Researcher: The target is a lipocalin-like domain-containing protein from Bacteroidota: MKKNNLIIVAVITTFLISTSCSKYDEGPLISFRSKTDRLCQTWKPKKILINGAETILTPDQQKTTIEFKKDGDLYLTTYRLSIAFPLTGTWKFYDKDEKLILSIDKGDPEPQVDTVKILRLMKDELWLKQKKDNIIEIHLEPK

The starting design is a 77-residue minibinder: DEEEEVERLKEELEELIEELEEGLSGGENPEVGSQSYLFYAIDIAEEAAEVDDEELEELIKRLLRLIREFIERRRRQ

Structure prediction before any mutation:
């Protein structure tokens, strides 16, 4: 008879009441202010580490800016011999939002594509890490 | 030897300067003044800047002015 199914539903309902602690998942609206909202601002370098060793930022590095736009656009201004090189590209989250894929147009037929690991993403801190020939870690702060 | 390297850099800088000056005057080569060409030019300028040579220093200053002008021209487009 179907009444045994009602008893099973009552047990499931009790378990669901325990899982209606899913308000815990909704409660911190701070986490609902997405990684995108925190990422999408203009950043400047605060610290660069090469193979774990902190370096002294050059004047050109100190002037560098990177802006992430919510539409996926990326604006990077780098400086070399005090000359500003404005670059454009795109970004997206990758690997469960633990990484960024950056695609930067340098005027070559194919864009430069890099994958970087996000070590920290707060309202006022962005830490990125990349391993190529060296392990490069960049700590950025809001411009 | 080191004198050969300095002379190579002078020749490269002079060629870059000539090509960029021609490009500003309406030269035929569409690659001159492209972003990748300017990155190559700045690479050579950075290499030459590591050498303490008065003639290289003057060539670098001229090249940097040309690079700035191409970047500014592209922004206006």
């Amino acid at each position: 008879m179907k009444k045994n199914n009602l008893i099973i539903v009552a047990v499931i309902t009790t378990f669901l009441i325990s899982t209606s602690c899913s308000k815990y998942d909704e409660g911190p609206l701070i986490s609902f202010r997405s990684k995108t909202d925190r990422l999408c601002q203009t950043w400047k370098p605060k610290k660069i580490l090469i193979n774990g060793a902190e370096t002294i930022l050059t004047p050109d590095q100190q002037k560098t800016t990177i802006e992430f736009k919510k539409d996926g656009d990326l604006y990077l201004t780098t400086y070399r011999l005090s000359i500003a090189f404005p670059l454009t590209g795109t970004w997206k989250f990758y690997d469960k939002d633990e990484k960024l894929i950056l695609s930067i147009d340098k005027g070559d037929p194919e864009p430069q594509v890099d994958t970087v690991k996000i070590l920290r993403l707060m309202k006022d801190e962005l830490w990125l890490k990349q391993k190529k020939d060296n392990i490069i870690e960049i700590h950025l702060e809001p411009k | 030897d080191e004198e050969e390297e300095v002379e190579r850099l002078k020749e490269e800088l002079e060629e870059l300067i000539e090509e960029l000056e021609e490009g500003l005057s309406g030269g035929e080569n569409p690659e001159v003044g492209s972003q990748s060409y300017l990155f190559y030019a700045i690479d050579i300028a950075e290499e030459a800047a590591e050498v303490d040579d008065e003639e290289l220093e003057e060539l670098i200053k001229r090249l940097l002015r040309l690079i700035r002008e191409f970047i500014e021209r592209r922004r206006r487009q």

Where do they meet?

Modeller: All structures and binding outcomes here are computed, not measured. Binder helices 2 and 3 cover the target's hydrophobic L81, I83, F85 and L87, bordered by its R80 and K106. The binder's D43 and E46 both form salt bridges with R80.

Researcher: Would a variant with F39L and I71Q lose grip on the target?

Modeller: No, its predicted grip tightens, making it the current lead. In helix 2, L39 keeps target F85 and K106 but gives up L87. In helix 3, Q71 still touches F85, and its amide adds a hydrogen bond to the target's A84 backbone, which isoleucine cannot offer. Binder Q35 also gains one to the target's P86 backbone. Either change could be responsible.

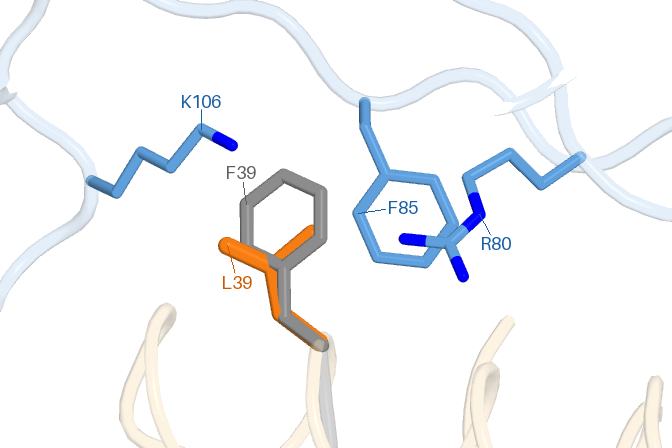
F39L, with the old side chain in gray, the new in orange, and target R80, F85 and K106 in blue. The close-ups each come from a single predicted structure, whose polar contacts are dashed; the text counts only contacts that most of the models share.

Researcher: What is the expected effect of E46N, E47A and E50D in helix 2?

Modeller: They are expected to diminish binding. Neutral N46 still touches target L81 but loses the salt bridge to R80, a plausible cause. Positions 47 and 50 make no lasting target contact, though they may contribute.

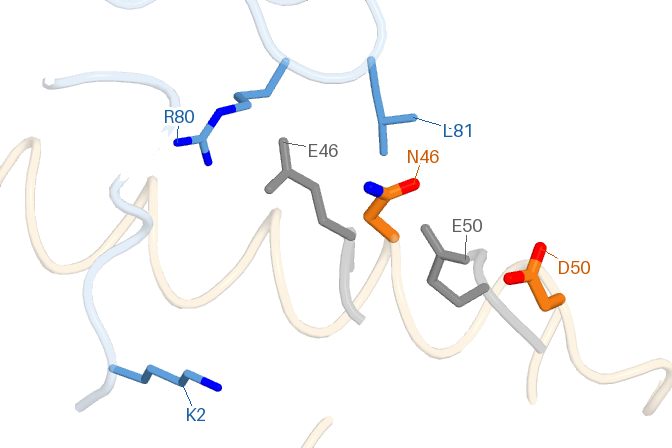
E46N and E50D, with target R80 and L81.

Researcher: Should I expect D43Y and L64Y to leave binding intact?

Modeller: Expect it to be far worse, with no reliable placement on the target. In the current lead, D43 pairs with target R80, and L64 rests against L81 and I83. Lost charge or added bulk could each be to blame.

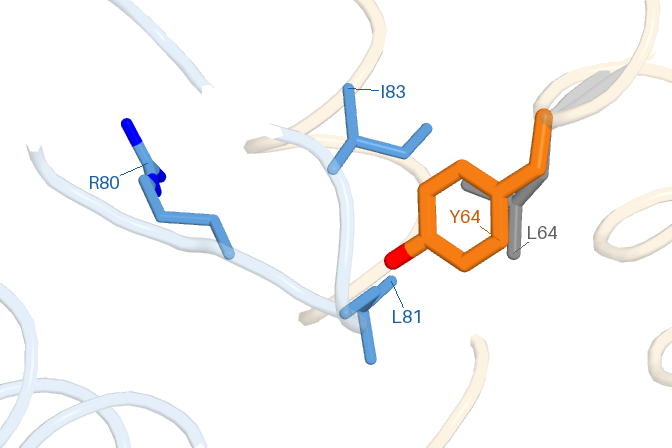
L64Y overlaid on the current lead's complex, with target R80, L81 and I83.

Researcher: How do Q35P and Y40D alter recognition of the target?

Modeller: Predicted recognition is about unchanged, so neither is kept. Proline gives up the bond to target P86 and the contact with L87, touching K106 instead. Binder S36 gains a hydrogen bond to target D108, perhaps compensating. Position 40 stays out of steady contact.

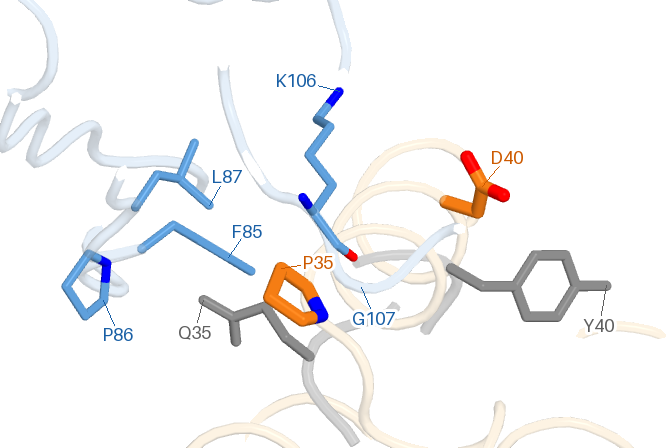
Q35P and Y40D, with target P86, L87 and K106.

Researcher: Would L39Y, I42M and D43A loosen the grip?

Modeller: Yes, the predicted grip loosens greatly, and no dependable complex emerges. Binder L39 and I42 both cover target F85, while D43 pairs with R80, so this variant probably disturbs packing and charge pairing together.

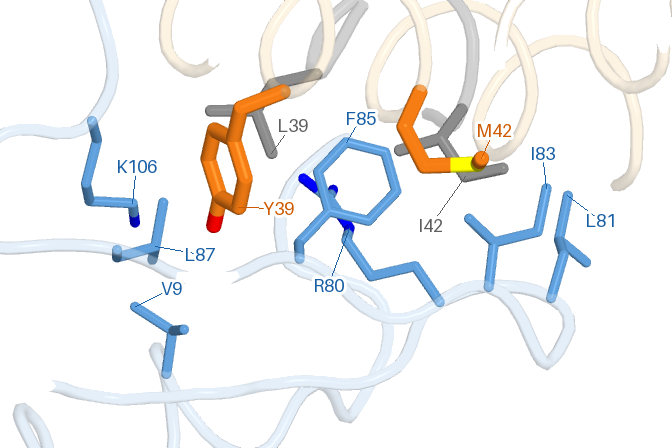
L39Y and I42M, with target R80, L81, F85 and K106.

Researcher: What should Y40D, F70V and R75A do to binding?

Modeller: They are expected to enhance it, and all three enter the current lead. None of these helix 2 and 3 positions steadily touches the target before or after, so their contacts don't explain the gain. Elsewhere, binder S34 and Q35 gain hydrogen bonds to the target's K106 backbone, while Q35 loses its bond to P86.

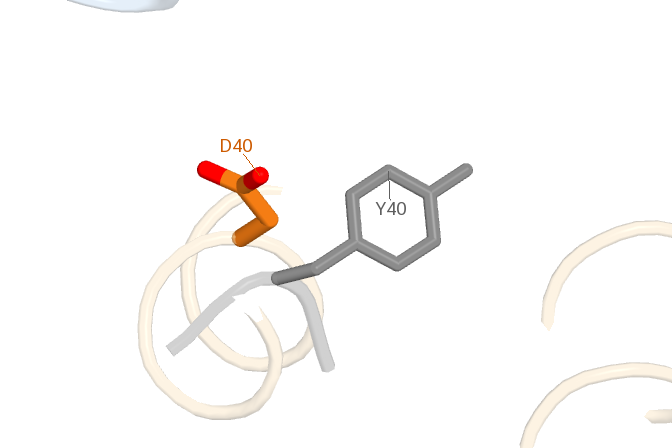
Y40D, with no target residue near enough to draw.

Researcher: Would S34T, Q35P and I42A preserve binding or change it?

Modeller: Predicted binding changes for the better, and this becomes the current lead. T34 in the loop and P35 in helix 2 touch target G107 and K106 respectively, but both positions lose their hydrogen bonds to K106. The smaller A42 keeps target R80 and F85 and releases L81.

The binder shifts: L39 now reaches target R80 and L87, while E46 loses its salt bridge and approaches the like-charged target D60. Binder I67 leaves target I83, and Q71 leaves F85. Alanine may allow better seating, and proline may stiffen the helix's start, but neither effect is isolated.

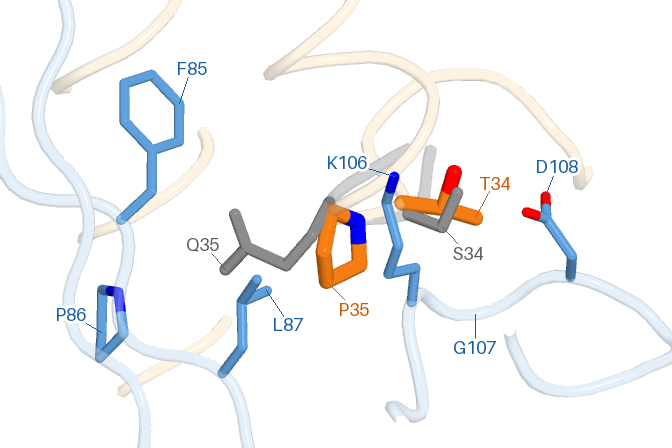
Q35P and S34T, with target L87, K106 and G107.

Researcher: How does recognition respond to L20M, E46L and E50Q?

Modeller: It is predicted to stay about the same, so the current lead stands. Leucine keeps target L81 and removes the charge near D60, and binder I67 regains target I83, without evident benefit. Positions 20 and 50 have no steady target partner.

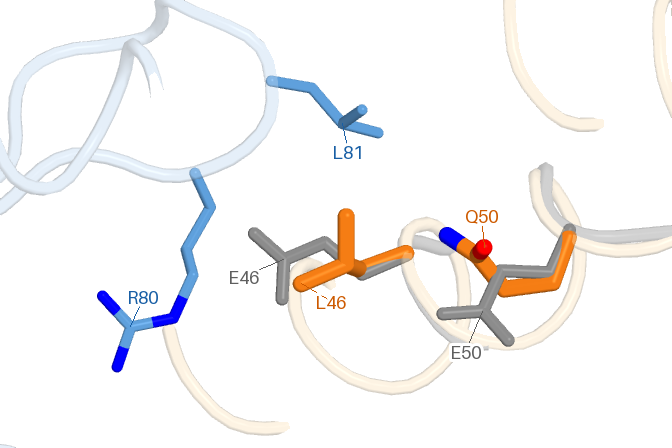
E46L and E50Q, with target R80 and L81.

Researcher: Would G26T, P30G and E69K cost any grip?

Modeller: No, the modelled grip is much the same, and they are not kept. The two loop positions and position 69 in helix 3 remain outside the interface.

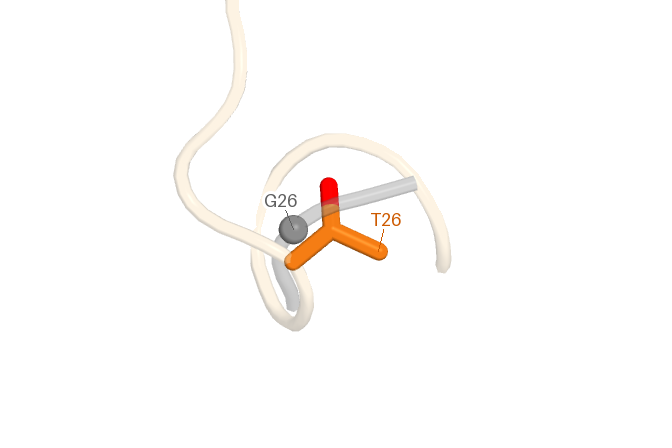
G26T, with no target residue within drawing range.

Researcher: What effect is expected from V6I and L38Q?

Modeller: Binding is expected to fall sharply, with no credible bound arrangement. V6 in helix 1 has no steady target contact, whereas L38 lies against target F85. A polar amide probably suits that aromatic ring poorly.

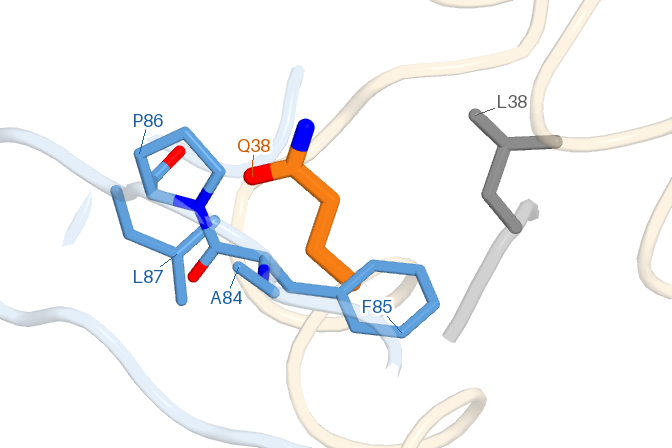
L38Q overlaid on the current lead's complex, with target A84, F85 and P86.

Researcher: Should binding stay intact with A45F, A49W and I67H?

Modeller: No, it is predicted to be far worse, and the binder's placement becomes uncertain. Both helix 2 alanines only graze target L81, and large rings may not fit there. Histidine also puts a more polar group where I67 meets target F85.

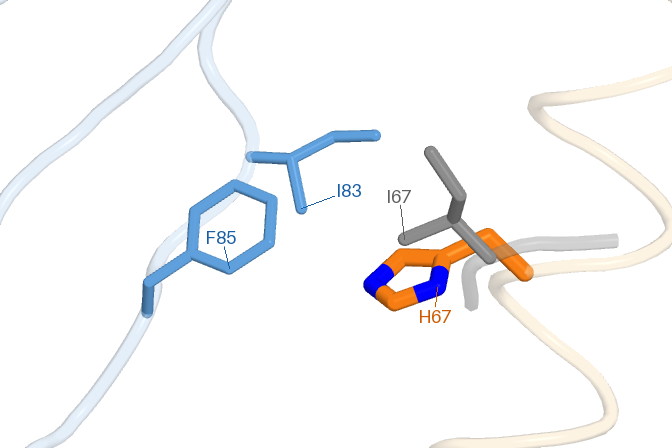
I67H overlaid on the current lead's complex, with target I83 and F85.

Researcher: How do V6I and E46L together affect recognition?

Modeller: Computed recognition is essentially unchanged, and neither is adopted. L46 again touches target L81 without a charge near D60, and I6 stays off the target. Tolerance of V6I here points to L38Q as the earlier culprit.

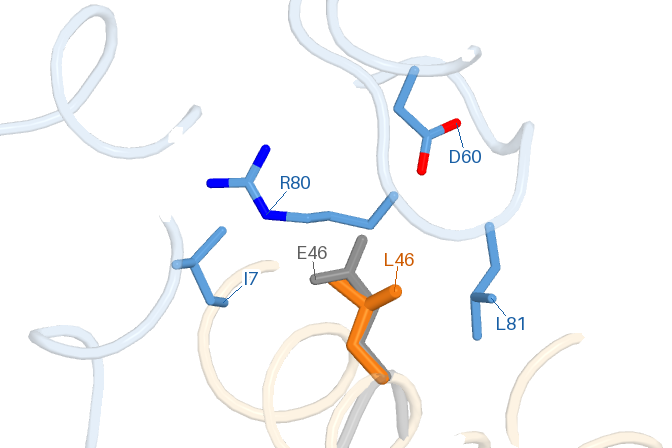
E46L, with target D60, R80 and L81.

Researcher: Would a variant with L38Y, L39A and E46N lose grip?

Modeller: Yes, its predicted grip is far looser, with no trustworthy complex. Both leucines contact target F85, and L39 also reaches R80 and L87. Alanine may leave a hollow while tyrosine crowds the ring. The part played by E46N, beside target L81, can't be separated.

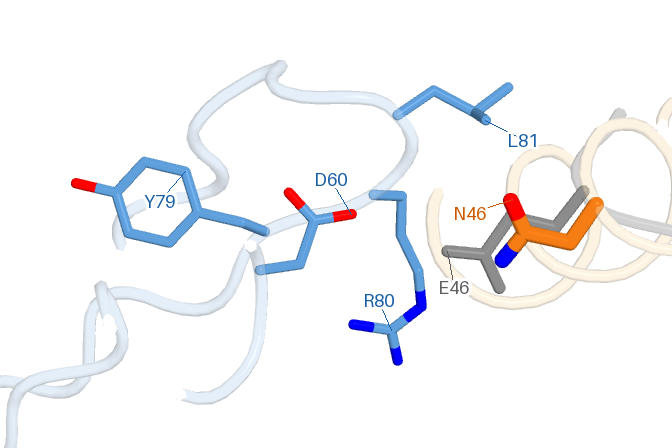
E46N overlaid on the current lead's complex, with target D60, R80 and L81.

Researcher: What is the outlook for P35I, A49L and E58R?

Modeller: They are expected to diminish binding. I35 keeps target K106 and adds L87, L49 still only brushes L81, and position 58 stays off the target. Binder L38 loses target F85, though that alone may not explain the decline.

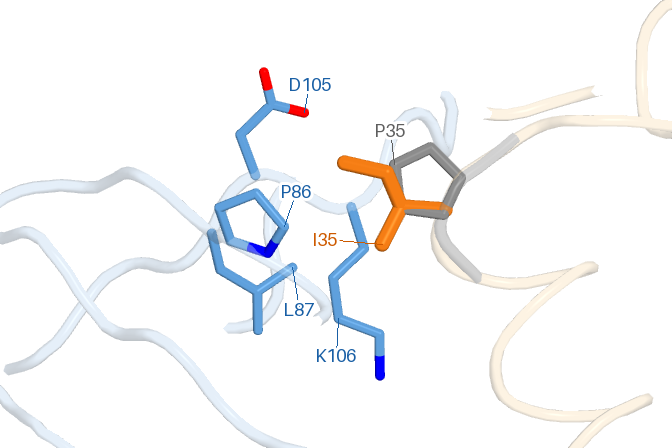
P35I, with target L87 and K106.

Researcher: Would S36E and I67M leave binding as it is?

Modeller: No, predicted binding becomes far worse. In the current lead, S36 hydrogen-bonds to target D108. Glutamate keeps the backbone bond to target K106 but sets a negative charge beside D108, probably repelling it. Meanwhile M67 trades target F85 for I83, and binder A42 loses F85 too. Restoring E46's salt bridge to target R80 doesn't rescue the variant.

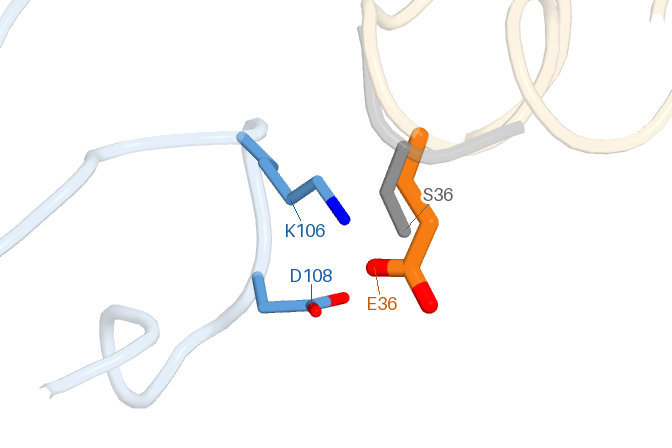
S36E, with target K106 and D108.

Researcher: What happens to recognition with S36Q, L38Y and L39Q?

Modeller: Predicted recognition worsens greatly, leaving no well-defined binding mode. The changes replace the small hydrogen-bonding partner of target D108 and both leucines on F85. Bulkier or more polar groups presumably fit these spots poorly.

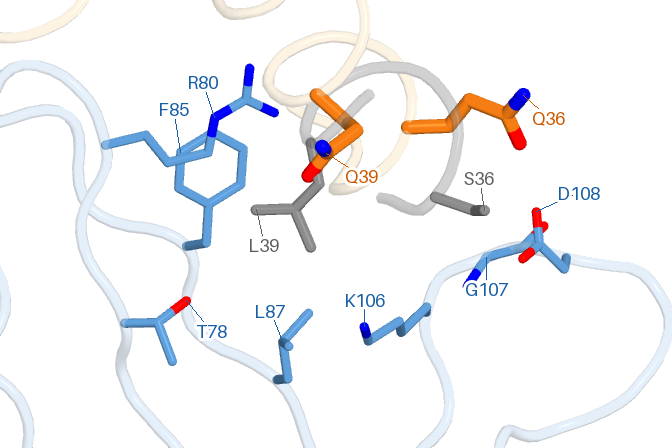
L39Q and S36Q, with target R80, F85, K106 and D108.

Researcher: Would G23A, L38Q and L64A weaken the grip?

Modeller: Yes, the modelled grip loosens drastically, and the binder cannot be placed reliably. L38Q again puts an amide by target F85, and A64 is probably too short to cover L81 and I83. G23 in helix 1 has no steady target contact.

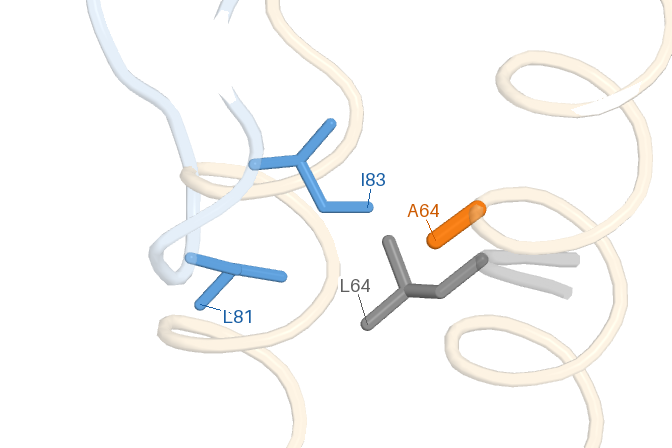
L64A overlaid on the current lead's complex, with target L81 and I83.

Researcher: What is the expected result of V32A and E46L?

Modeller: They are expected to have little effect, so the current lead stays. Loop position 32 remains off the target, and L46 keeps target L81. Binder L38 loses target F85 here without evident cost, so that leucine may also matter for the binder's own fold.

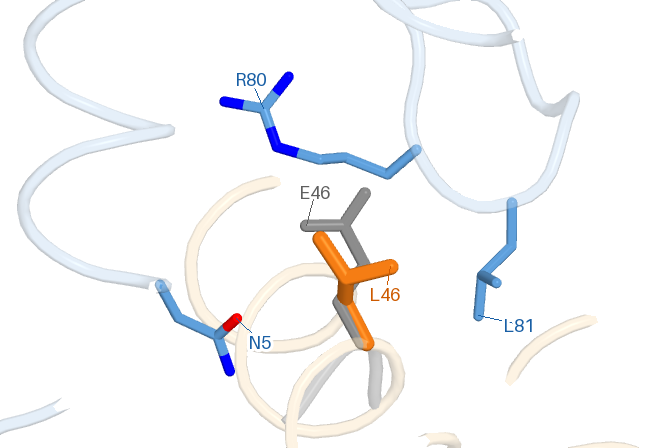
E46L, with target R80 and L81.

Researcher: Should I expect S36R, A42V and L64F to change binding?

Modeller: Yes, predicted binding is far worse, with no convincing docked arrangement. All three enlarge interface residues: S36 against target K106 and D108, A42 against R80 and F85, and L64 against L81 and I83. Crowding is plausible, even though arginine could in principle pair with D108.

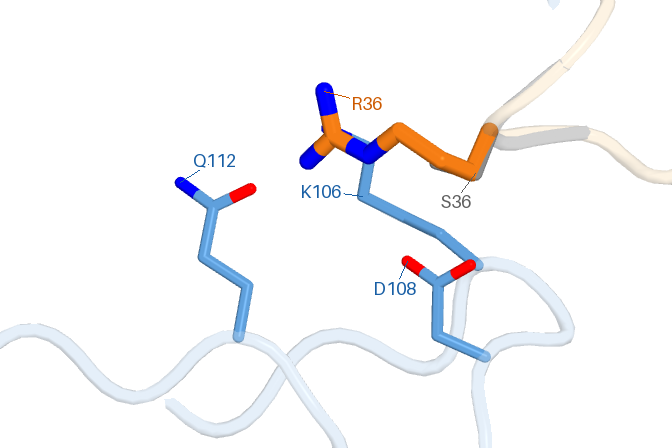
S36R overlaid on the current lead's complex, with target K106 and D108.

Researcher: Which design is best overall?

Modeller: The one carrying S34T, Q35P, F39L, Y40D, I42A, F70V, I71Q and R75A. It is predicted to bind far better than the start, with a confidently modelled interface. Its sequence is: DEEEEVERLKEELEELIEELEEGLSGGENPEVGTPSYLLDAADIAEEAAEVDDEELEELIKRLLRLIREVQERRARQ

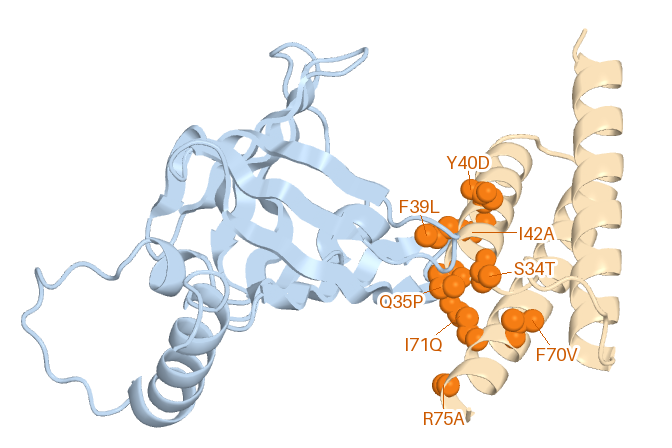
The final complex, with the target pale blue, the binder pale orange and side chains that differ from the start as orange spheres.

Researcher: What does this target want from a binder?

Modeller: The predictions favor aliphatic side chains on its hydrophobic patch: binder L38, L39, a small A42 and I67 around target F85, and L64 on target L81 and I83, with binder R68 also against I83. At the edges they favor an acidic D43 for target R80, Q71's amide for the target's A84 backbone, and compact T34, P35 and S36 along target K106 to D108. Binder position 46 accepts glutamate or leucine in the final design.

They disfavor an acid facing target D108, glutamine or tyrosine replacing the central leucines, and aromatic rings or alanine at binder position 64. Because the changes come in groups, these preferences for single positions remain inferences.